# Fitting a helical minibinder to a polyketide cyclase/dehydrase

The target is a polyketide cyclase/dehydrase from Actinomycetes, possibly a single domain of a larger protein. The binding site spans a helical region, several strands and nearby loops. Our binder has 94 residues and meets it with two helices.

Target sequence: MSAAVEIAAPAERVYELVSEVTGQHRFTAECSGSQWLGGATGPSVGARFRGSNRHGGRRWSTTARVLHAEPGRRFGYLVSSLGMALAEWEYLIEPTGSGCRVEERTVDRRNALFRAVIGPLATGVRDRAAHNRRNIVETLRKLKELAEQS

Starting binder: SLKKFLRELKRFIRRLKREYRKVEREKEEVEEKMKKVSPSELKKYDRLAREAAAYAEELREVKDMMKKLKKLYRKVRRAYRRSGGGGDDDDDDD

A model of the two together, with the target as the first chain:
């Protein structure tokens, strides 16, 4: 699933915002903080980062591995928790005459047991797809606001 | 089916045991790096300490989920046996 927004800011600025994982909590819905792992200091393919997340009084950790790191164009990663692949997330950025167009995209990688039992036990979210659709729209709105600040 | 669900749940619990050991090794690696940080490298030490704490939190989360799933496994297995489930030859684990 995906959504897109027009942002009146350079593609490079938006790339810096989305690829700086330690600041992603500023615009993502569930993330309360992130940190690079294993000595990584920036968004290179193969770099790993940990996300701390919360929703409705529940807290959980995720680990992500960077799959795409194309400055000004694309930043994407595979999210895992409890040793299981959960989702791929990516930002696609396309320069325009007045700024850029930014698409946020996700692909579900959960198996049936994780979807029906483990995920709800860990997060309290039963309909992850509907929840994610709302979160993508809100994330893009916040990213737009943040990127358009002078 | 309940029998298939029980098998899938048991496999996932075993996967969590392996994940626990993997995260434990990653935490130990960070802790070894912390021992090699010079006294003047305060920012490096703080970063590694936060990473070790994050691994420790992940270990607690894995352990908590294993505990919940083992409890669920036992509950569902009892219900399966009461419903007339056939002979069950995978009852050799704790």
């Amino acid at each position: 699933m995906s959504a897109a927004v027009e942002i009146a800011a350079p593609a490079e600025r938006v790339y810096e915002l989305v690829s700086e994982v330690t600041g992603q909590h500023r615009f993502t819905a569930e993330c309360s903080g992130s940190q690079w792992l294993g000595g990584a200091t920036g968004p290179s393919v193969g770099a790993r980062f940990r996300g701390s997340n919360r929703h409705g009084g529940r807290r959980w950790s995720t680990t992500a591995r960077v799959l795409h790191a194309e400055p000004g164009r694309r930043f994407g990663y595979l999210v895992s928790s409890l040793g299981m692949a959960l989702a791929e997330w990516e930002y696609l950025i396309e320069p325009t005459g007045s700024g850029c167009r930014v698409e946020e995209r996700t692909v579900d990688r959960r198996n049936a047991l994780f979807r029906a039992v483990i995920g709800p036990l860990a997060t309290g979210v039963r309909d992850r797809a509907a929840h994610n659709r709302r979160n993508i729209v809100e994330t893009l709105r916040k990213l737009k606001e943040l990127a358009e600040q002078s | 089916s309940l029998k298939k669900f029980l098998r899938e749940l048991k496999r996932f619990i075993r996967r969590l045991k392996r994940e626990y050991r993997k995260v434990e090794r990653e935490k130990e690696e960070v802790e070894e790096k912390m021992k090699k940080v010079s006294p003047s490298e305060l920012k490096k030490y703080d970063r590694l300490a936060r990473e070790a704490a994050a691994y420790a939190e992940e270990l607690r989360e894995v352990k908590d989920m294993m505990k919940k799933l083992k409890k669920l496994y036992r509950k569902v297995r009892r219900a399966y046996r009461r419903s007339g489930g056939g002979g069950d030859d995978d009852d050799d684990d704790d």

All structures and binding outcomes here are computed predictions, and none comes from an experiment. Each mutant is built from and compared with the template, the best design at that point. Edits always refer to the binder, and target residues are labelled as such.

## 1. F12W, L16Y, E58I, L69V

Q: What happens when F12W and L16Y on the first helix join E58I and L69V on the second?

A: Computed binding falls sharply. In the template, F12 nestles among target M84, L113, F114 and I118, L16 meets target L82, and L69 rests on target I118. E58 forms a salt bridge with target R50, which isoleucine cannot make. Larger rings may also crowd the greasy patch, but the mutant has no reliable placement, so no single edit can be blamed.

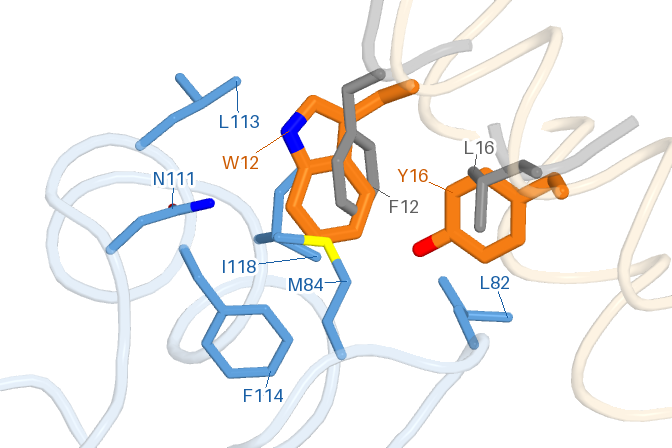
F12W and L16Y near target L82, M84, L113, F114 and I118, with old side chains gray, new ones orange and target residues blue. Each close-up shows one of several predicted models, with close polar atoms joined by dashes; a bond that most other predictions lack is treated as absent in the text.

## 2. R15E, E19A

Q: How does the first helix take R15E and E19A?

A: The calculation disfavors the pair. R15 lies against target M84 and E19 against target L82 and G83, and neither replacement keeps a lasting contact. Charged residues have carbon stems that can cover nonpolar surface, and shortening both probably leaves this edge exposed.

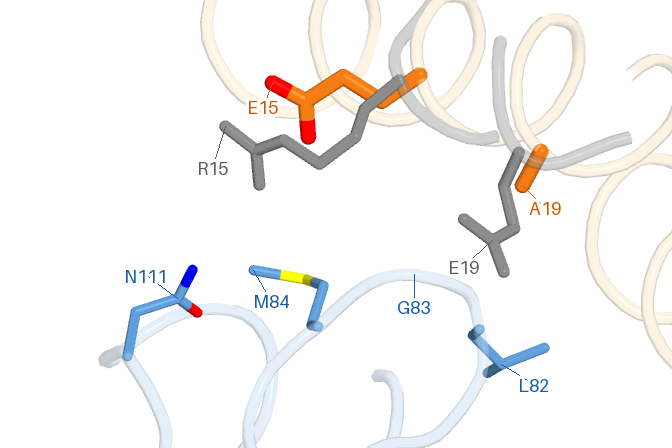
E19A and R15E beside target L82, G83 and M84.

## 3. E19Q, R50E, K68L, G86S

Q: What comes of E19Q, R50E, K68L and the tail edit G86S?

A: Computed binding holds steady, and the template stays. Q19 covers target L82 and G83 as glutamate does, suggesting that reach matters more than charge here. Binder position 50 trades a faint contact with target Q35 for a backbone hydrogen bond. L68 gives up a light touch on target L121, and position 86 stays clear of the target.

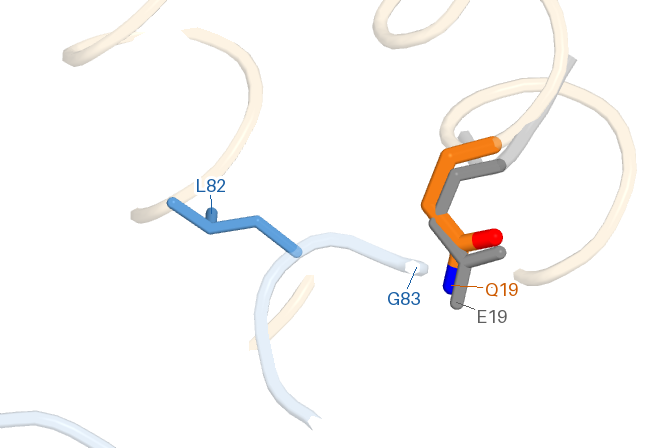
E19Q next to target L82 and G83.

## 4. E19T, A54Y, E58H, E61V

Q: How does the binder fare with E19T, A54Y, E58H and E61V?

A: This mutant is strongly disfavored by the calculation. Y54 extends alanine's contact with target R50 to target L37 and hydrogen-bonds to target T63. However, H58 loses the salt bridge, V61 loses the hydrogen bonds to target S61, and T19 only grazes target L82 and G83. Binder K68 also ends up near the like-charged target R58. Together, these costs seem to outweigh whatever tyrosine adds.

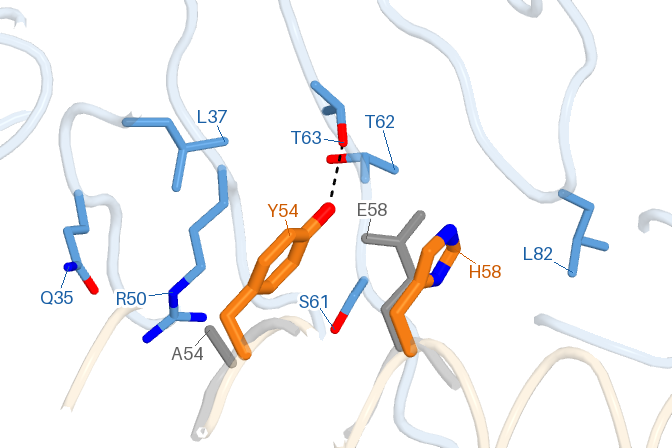
A54Y and E58H among target L37, R50, S61, T63 and L82.

## 5. E8A, K44E

Q: What is the effect of E8A with K44E?

A: The prediction is essentially unchanged, so neither edit is kept. Position 8 only brushes target L113 before and after, and position 44 stays off the target. Binder L9 picks up a contact with target L113, with no evident benefit.

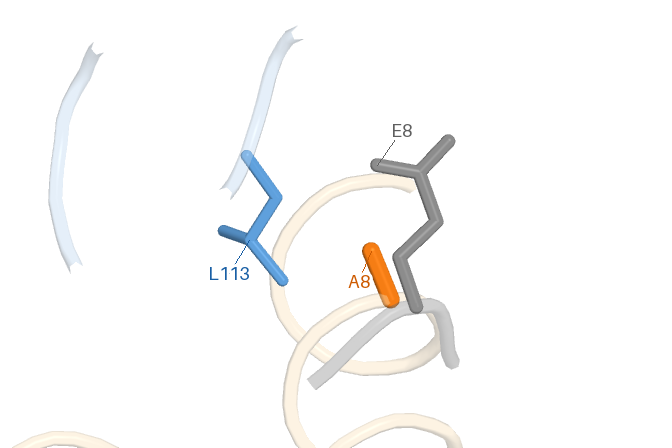
E8A beside target L113.

## 6. E57L, E61M

Q: What if two glutamates on the second helix turn nonpolar, through E57L and E61M?

A: Computed binding goes down. L57 leans more firmly on target S61, while M61 keeps contact with target W60 and S61 and adds target L82. But methionine cannot replace the hydrogen bonds from E61 to the side chain and backbone of target S61, which likely matter more than extra packing. Binder K68 again approaches target R58.

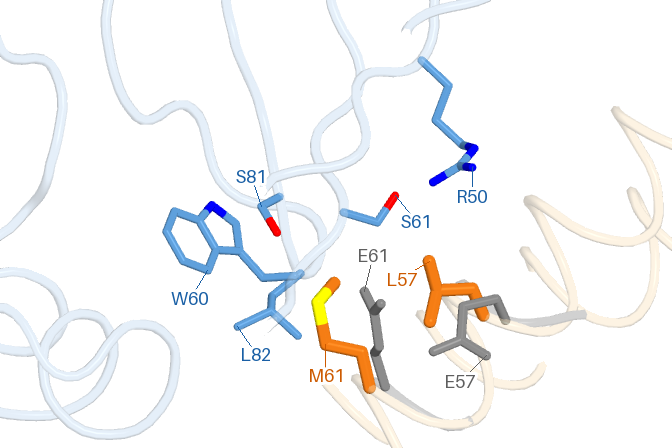
E61M and E57L near target W60, S61 and L82.

## 7. R50T, E51F, A54S, M65V

Q: Where do R50T, E51F, A54S and M65V take the second helix?

A: They bring a large drop in computed binding. M65 spans target L82, I118, L121 and A122, whereas the shorter V65 holds none of them. F51 moves to target Q35, abandoning target L37 and the hydrogen bond to the backbone of target G38. S54 only skims target S61, T50 is out of contact, and binder E61 no longer rests on target S61. The helix appears to lose its hold at both ends of the site.

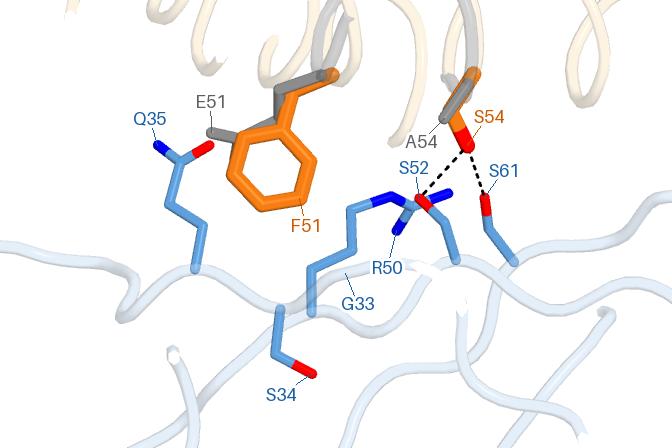
E51F and A54S near target Q35, R50 and S61, with the old binder laid onto the new pose.

## 8. E51D, A54H, E61Q, K67R

Q: What does the calculation make of E51D, A54H, E61Q and K67R?

A: Computed binding goes up, and all four edits enter the template. D51 keeps the hydrogen bond to the backbone of target G38 but releases target L37. H54 now covers target L37 as well as R50, and hydrogen-bonds to target T63. Q61 preserves the bonds to target S61, though it leaves target W60. R67 makes no lasting contact.

Nearby, binder E58 swaps its salt bridge for a hydrogen bond to target T63, and binder V62 meets target L82. Adding a polar ring while keeping the existing hydrogen bonds plausibly helps, but the credit belongs to the group.

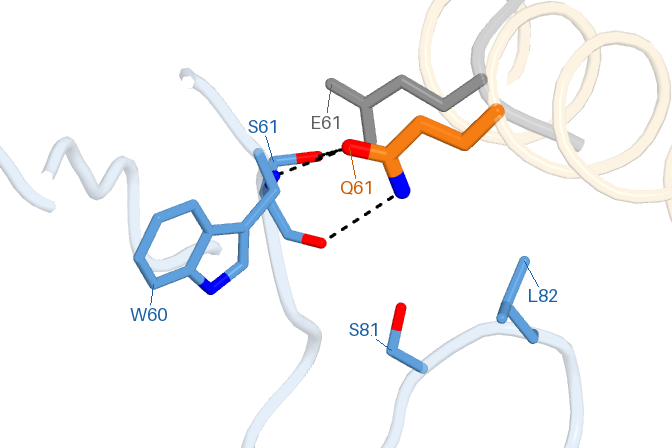
E61Q beside target W60, S61, S81 and L82.

## 9. E28A, K68M

Q: How does the new template respond to E28A and K68M?

A: The calculation rates the two designs about equally, and the template stands. Position 28 is away from the target. K68 hydrogen-bonds to the backbone of target L121 but sits near the positive target R58. M68 sheds both the bond and the repulsion, which may cancel out.

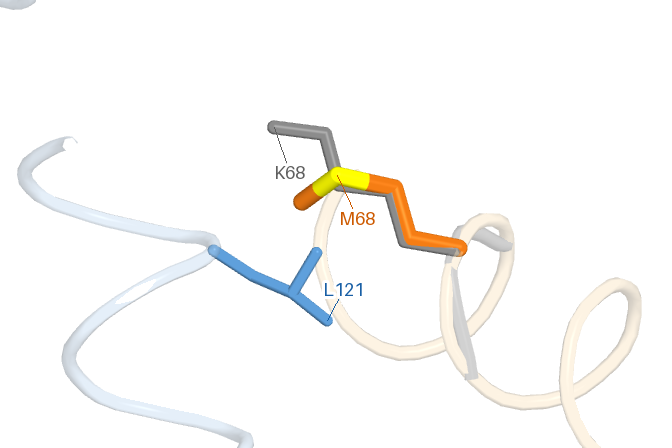
K68M next to target L121.

## 10. F5V, F12V, L16Y, L72A

Q: What follows from F5V, F12V, L16Y and L72A?

A: Computed binding plunges. In the template, F5 covers target L113 and V117, and F12 covers target M84, L113 and I118. L16 and L72 lightly touch target L82 and V117, respectively. Three edits remove nonpolar bulk and one adds a ring, which could disturb both the interface and the binder's own core. The complex is too uncertain to show new contacts.

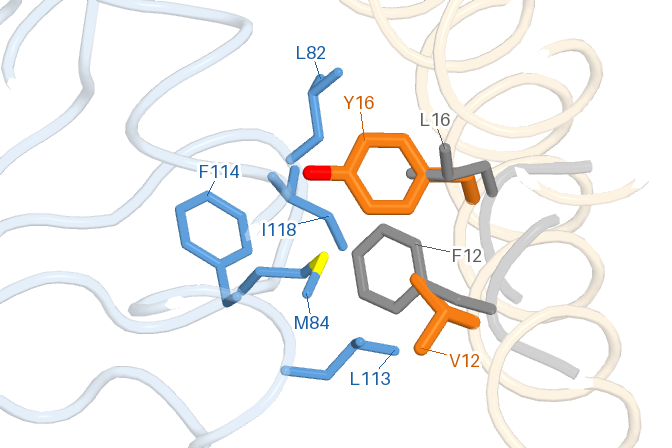
F12V and L16Y near target L82, M84, L113 and I118.

## 11. F12L, H54L

Q: Can leucine stand in for two rings, as F12L and H54L?

A: The swap is disfavored by the calculation. L12 reaches the same target residues as F12, although binder F5 slips off target L113. L54 keeps target R50 but loses target L37 and the hydrogen bond to target T63. Either edit could be responsible, since leucine offers neither a flat face nor a polar group.

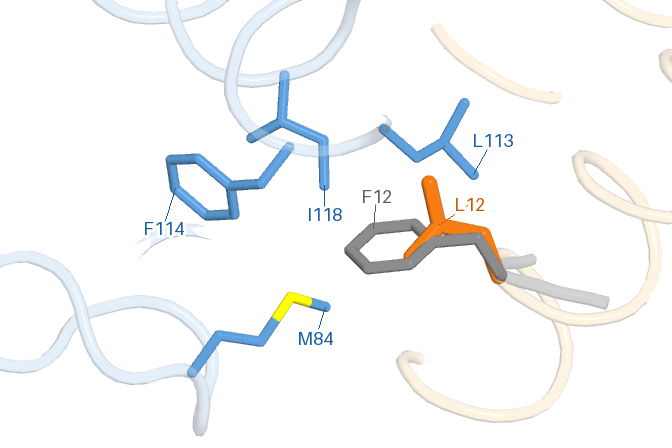
F12L among target M84, L113, F114 and I118.

## 12. D51E, H54A

Q: What happens when D51E and H54A restore two starting residues?

A: Computed binding declines. E51 keeps its bond to target G38 and gains a salt bridge with target R48, and binder Q61 adds a hydrogen bond to target S81. Yet A54 only grazes target Q35, L37 and R50, and neither it nor binder E58 bonds to target T63. This supports D51 and H54 as a pair, with the histidine's coverage the likelier reason.

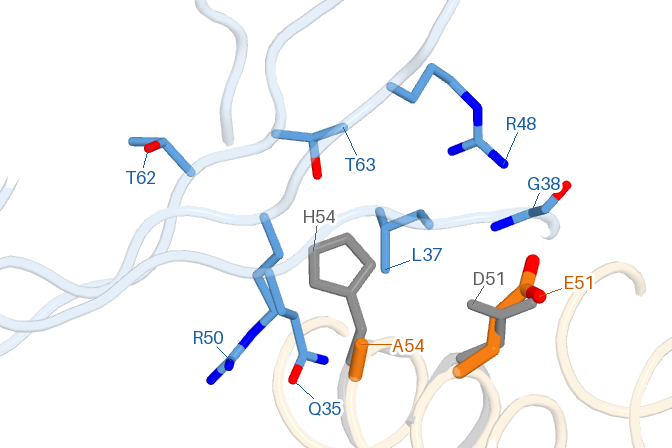
H54A and D51E near target L37, G38, R48, R50 and T63.

## 13. F5Y, R15N, L16K, E57W

Q: How do F5Y, R15N, L16K and E57W work together?

A: The calculation heavily disfavors them. With no dependable pose, we can reason only from the template. Y5 brings a hydroxyl to the greasy target L113 and V117, N15 shortens the side chain lying on target M84, and K16 puts a charge near target L82. W57 adds bulk where glutamate just brushes target S61. Any of these might contribute.

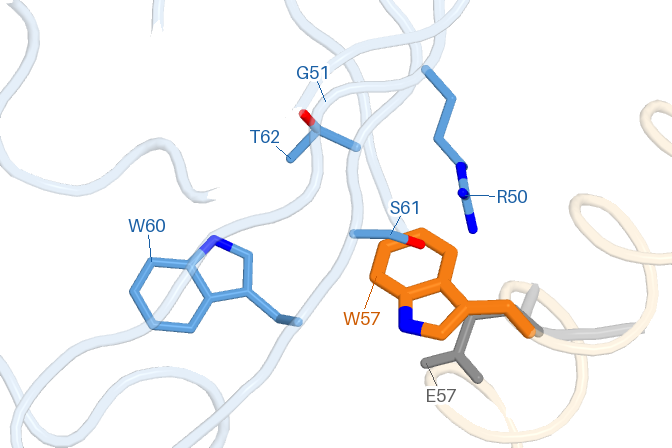
E57W near target R50, W60 and S61, with the mutant laid onto the template's pose.

## 14. E8N, F12M, R15Y, E58M

Q: What is the result of E8N, F12M, R15Y and E58M?

A: Computed binding drops steeply, and again the binder cannot be placed with confidence. M12 replaces the ring against target M84, L113 and I118 with a flexible chain, and Y15 changes the neighboring contact with target M84. M58 probably cannot replace glutamate's hydrogen bond to target T63, while N8 alters only a marginal contact. The causes cannot be separated.

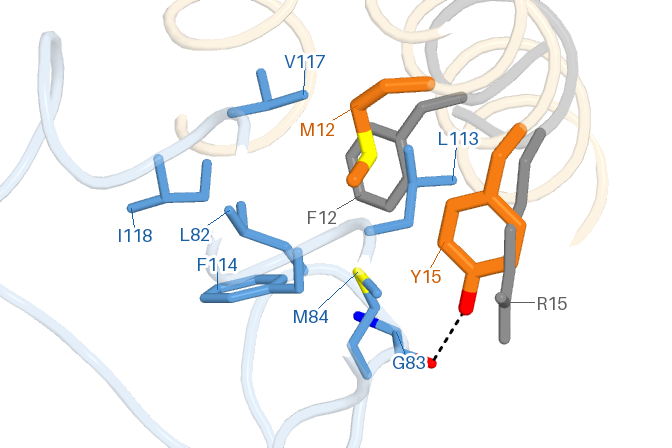
F12M and R15Y near target M84, L113, F114 and I118.

## 15. E8K, R47E, E58P, K68R

Q: What do E8K, R47E, E58P and K68R do to the template?

A: They send computed binding far down. K8 still skims target L113, R68 keeps the bond to target L121, and E47 loses a faint contact with target G39. P58 gives up the hydrogen bond to target T63, and proline tends to bend a helix. That may explain why binder D51 lets go of target G38 and binder H54 slides from target L37 and R50 to Q35. Firmer contacts from binder L16 and E57 do not make up for it.

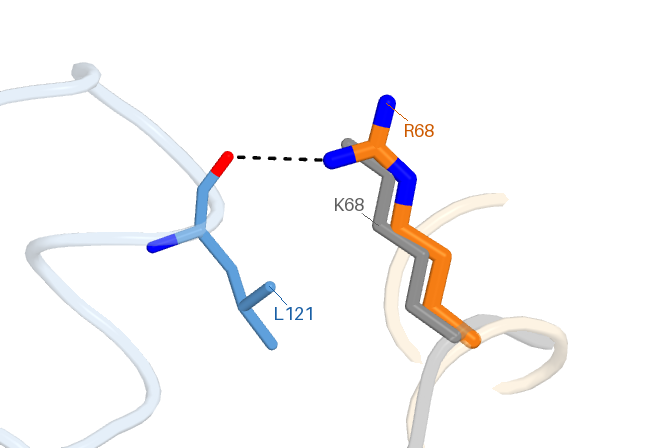
K68R beside target L121.

## 16. R47A, A53R

Q: What about R47A and A53R on the second helix?

A: The calculation favors this mutant, which becomes the template. Position 47 only brushes target G39 either way, and position 53 has no lasting target contact, so the edited residues' contacts do not explain the gain.

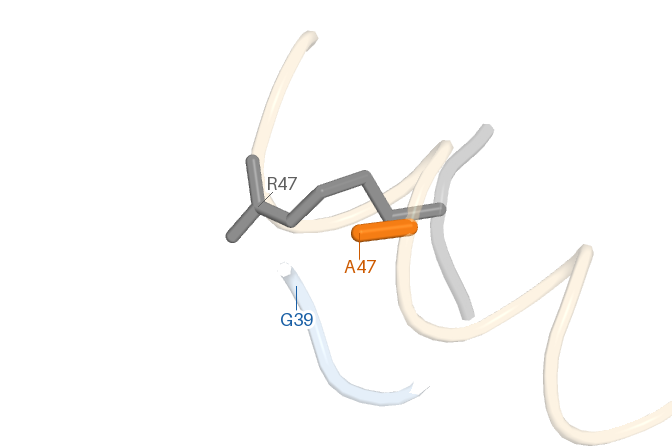
R47A next to target G39.

## The final design

Mutant 16 is the best overall, with a confidently modelled interface and computed binding far above the start. It carries R47A, E51D, A53R, A54H, E61Q and K67R. In its model, binder H54 hydrogen-bonds to target R50, binder E57 lies against that same arginine, and binder R50 meets target Q35 and bonds to the backbone of target W36.

Final binder: SLKKFLRELKRFIRRLKREYRKVEREKEEVEEKMKKVSPSELKKYDALARDARHYAEELRQVKDMMRKLKKLYRKVRRAYRRSGGGGDDDDDDD

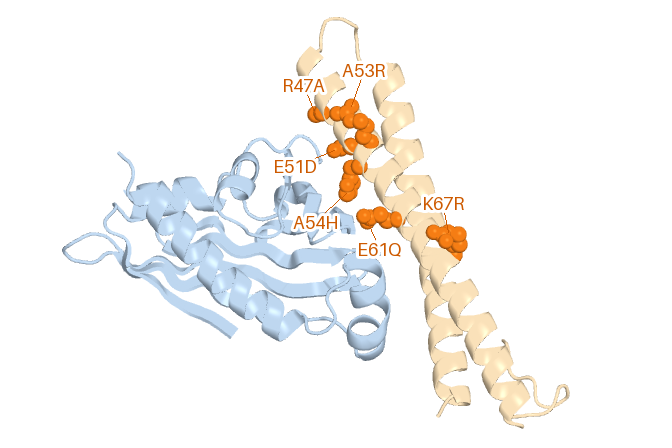
The whole final complex, with the target pale blue, the binder pale orange and side chains that differ from the start as orange spheres.

## What this target wants

On the target's greasy patch, the predictions favor large nonpolar side chains. Binder F5 and F12 cover target M84, L113, V117 and I118, while binder V62, M65 and L69 cover target L82, I118, L121 and A122. At the rim, they favor long side chains at binder positions 15 and 19: arginine at 15, and glutamate or glutamine at 19.

Along the strands and the adjoining loop, they favor hydrogen bonders that fit: binder D51 for the backbone of target G38, H54 over target L37 and R50, and Q61 for target S61.

The calculation disfavors every mutant that replaces binder F5, F12, L16, E58 or M65, or makes position 61 nonpolar, though these edits always come with others. It also argues against a mid-helix proline, and against trading the D51 and H54 pair for an extra salt bridge.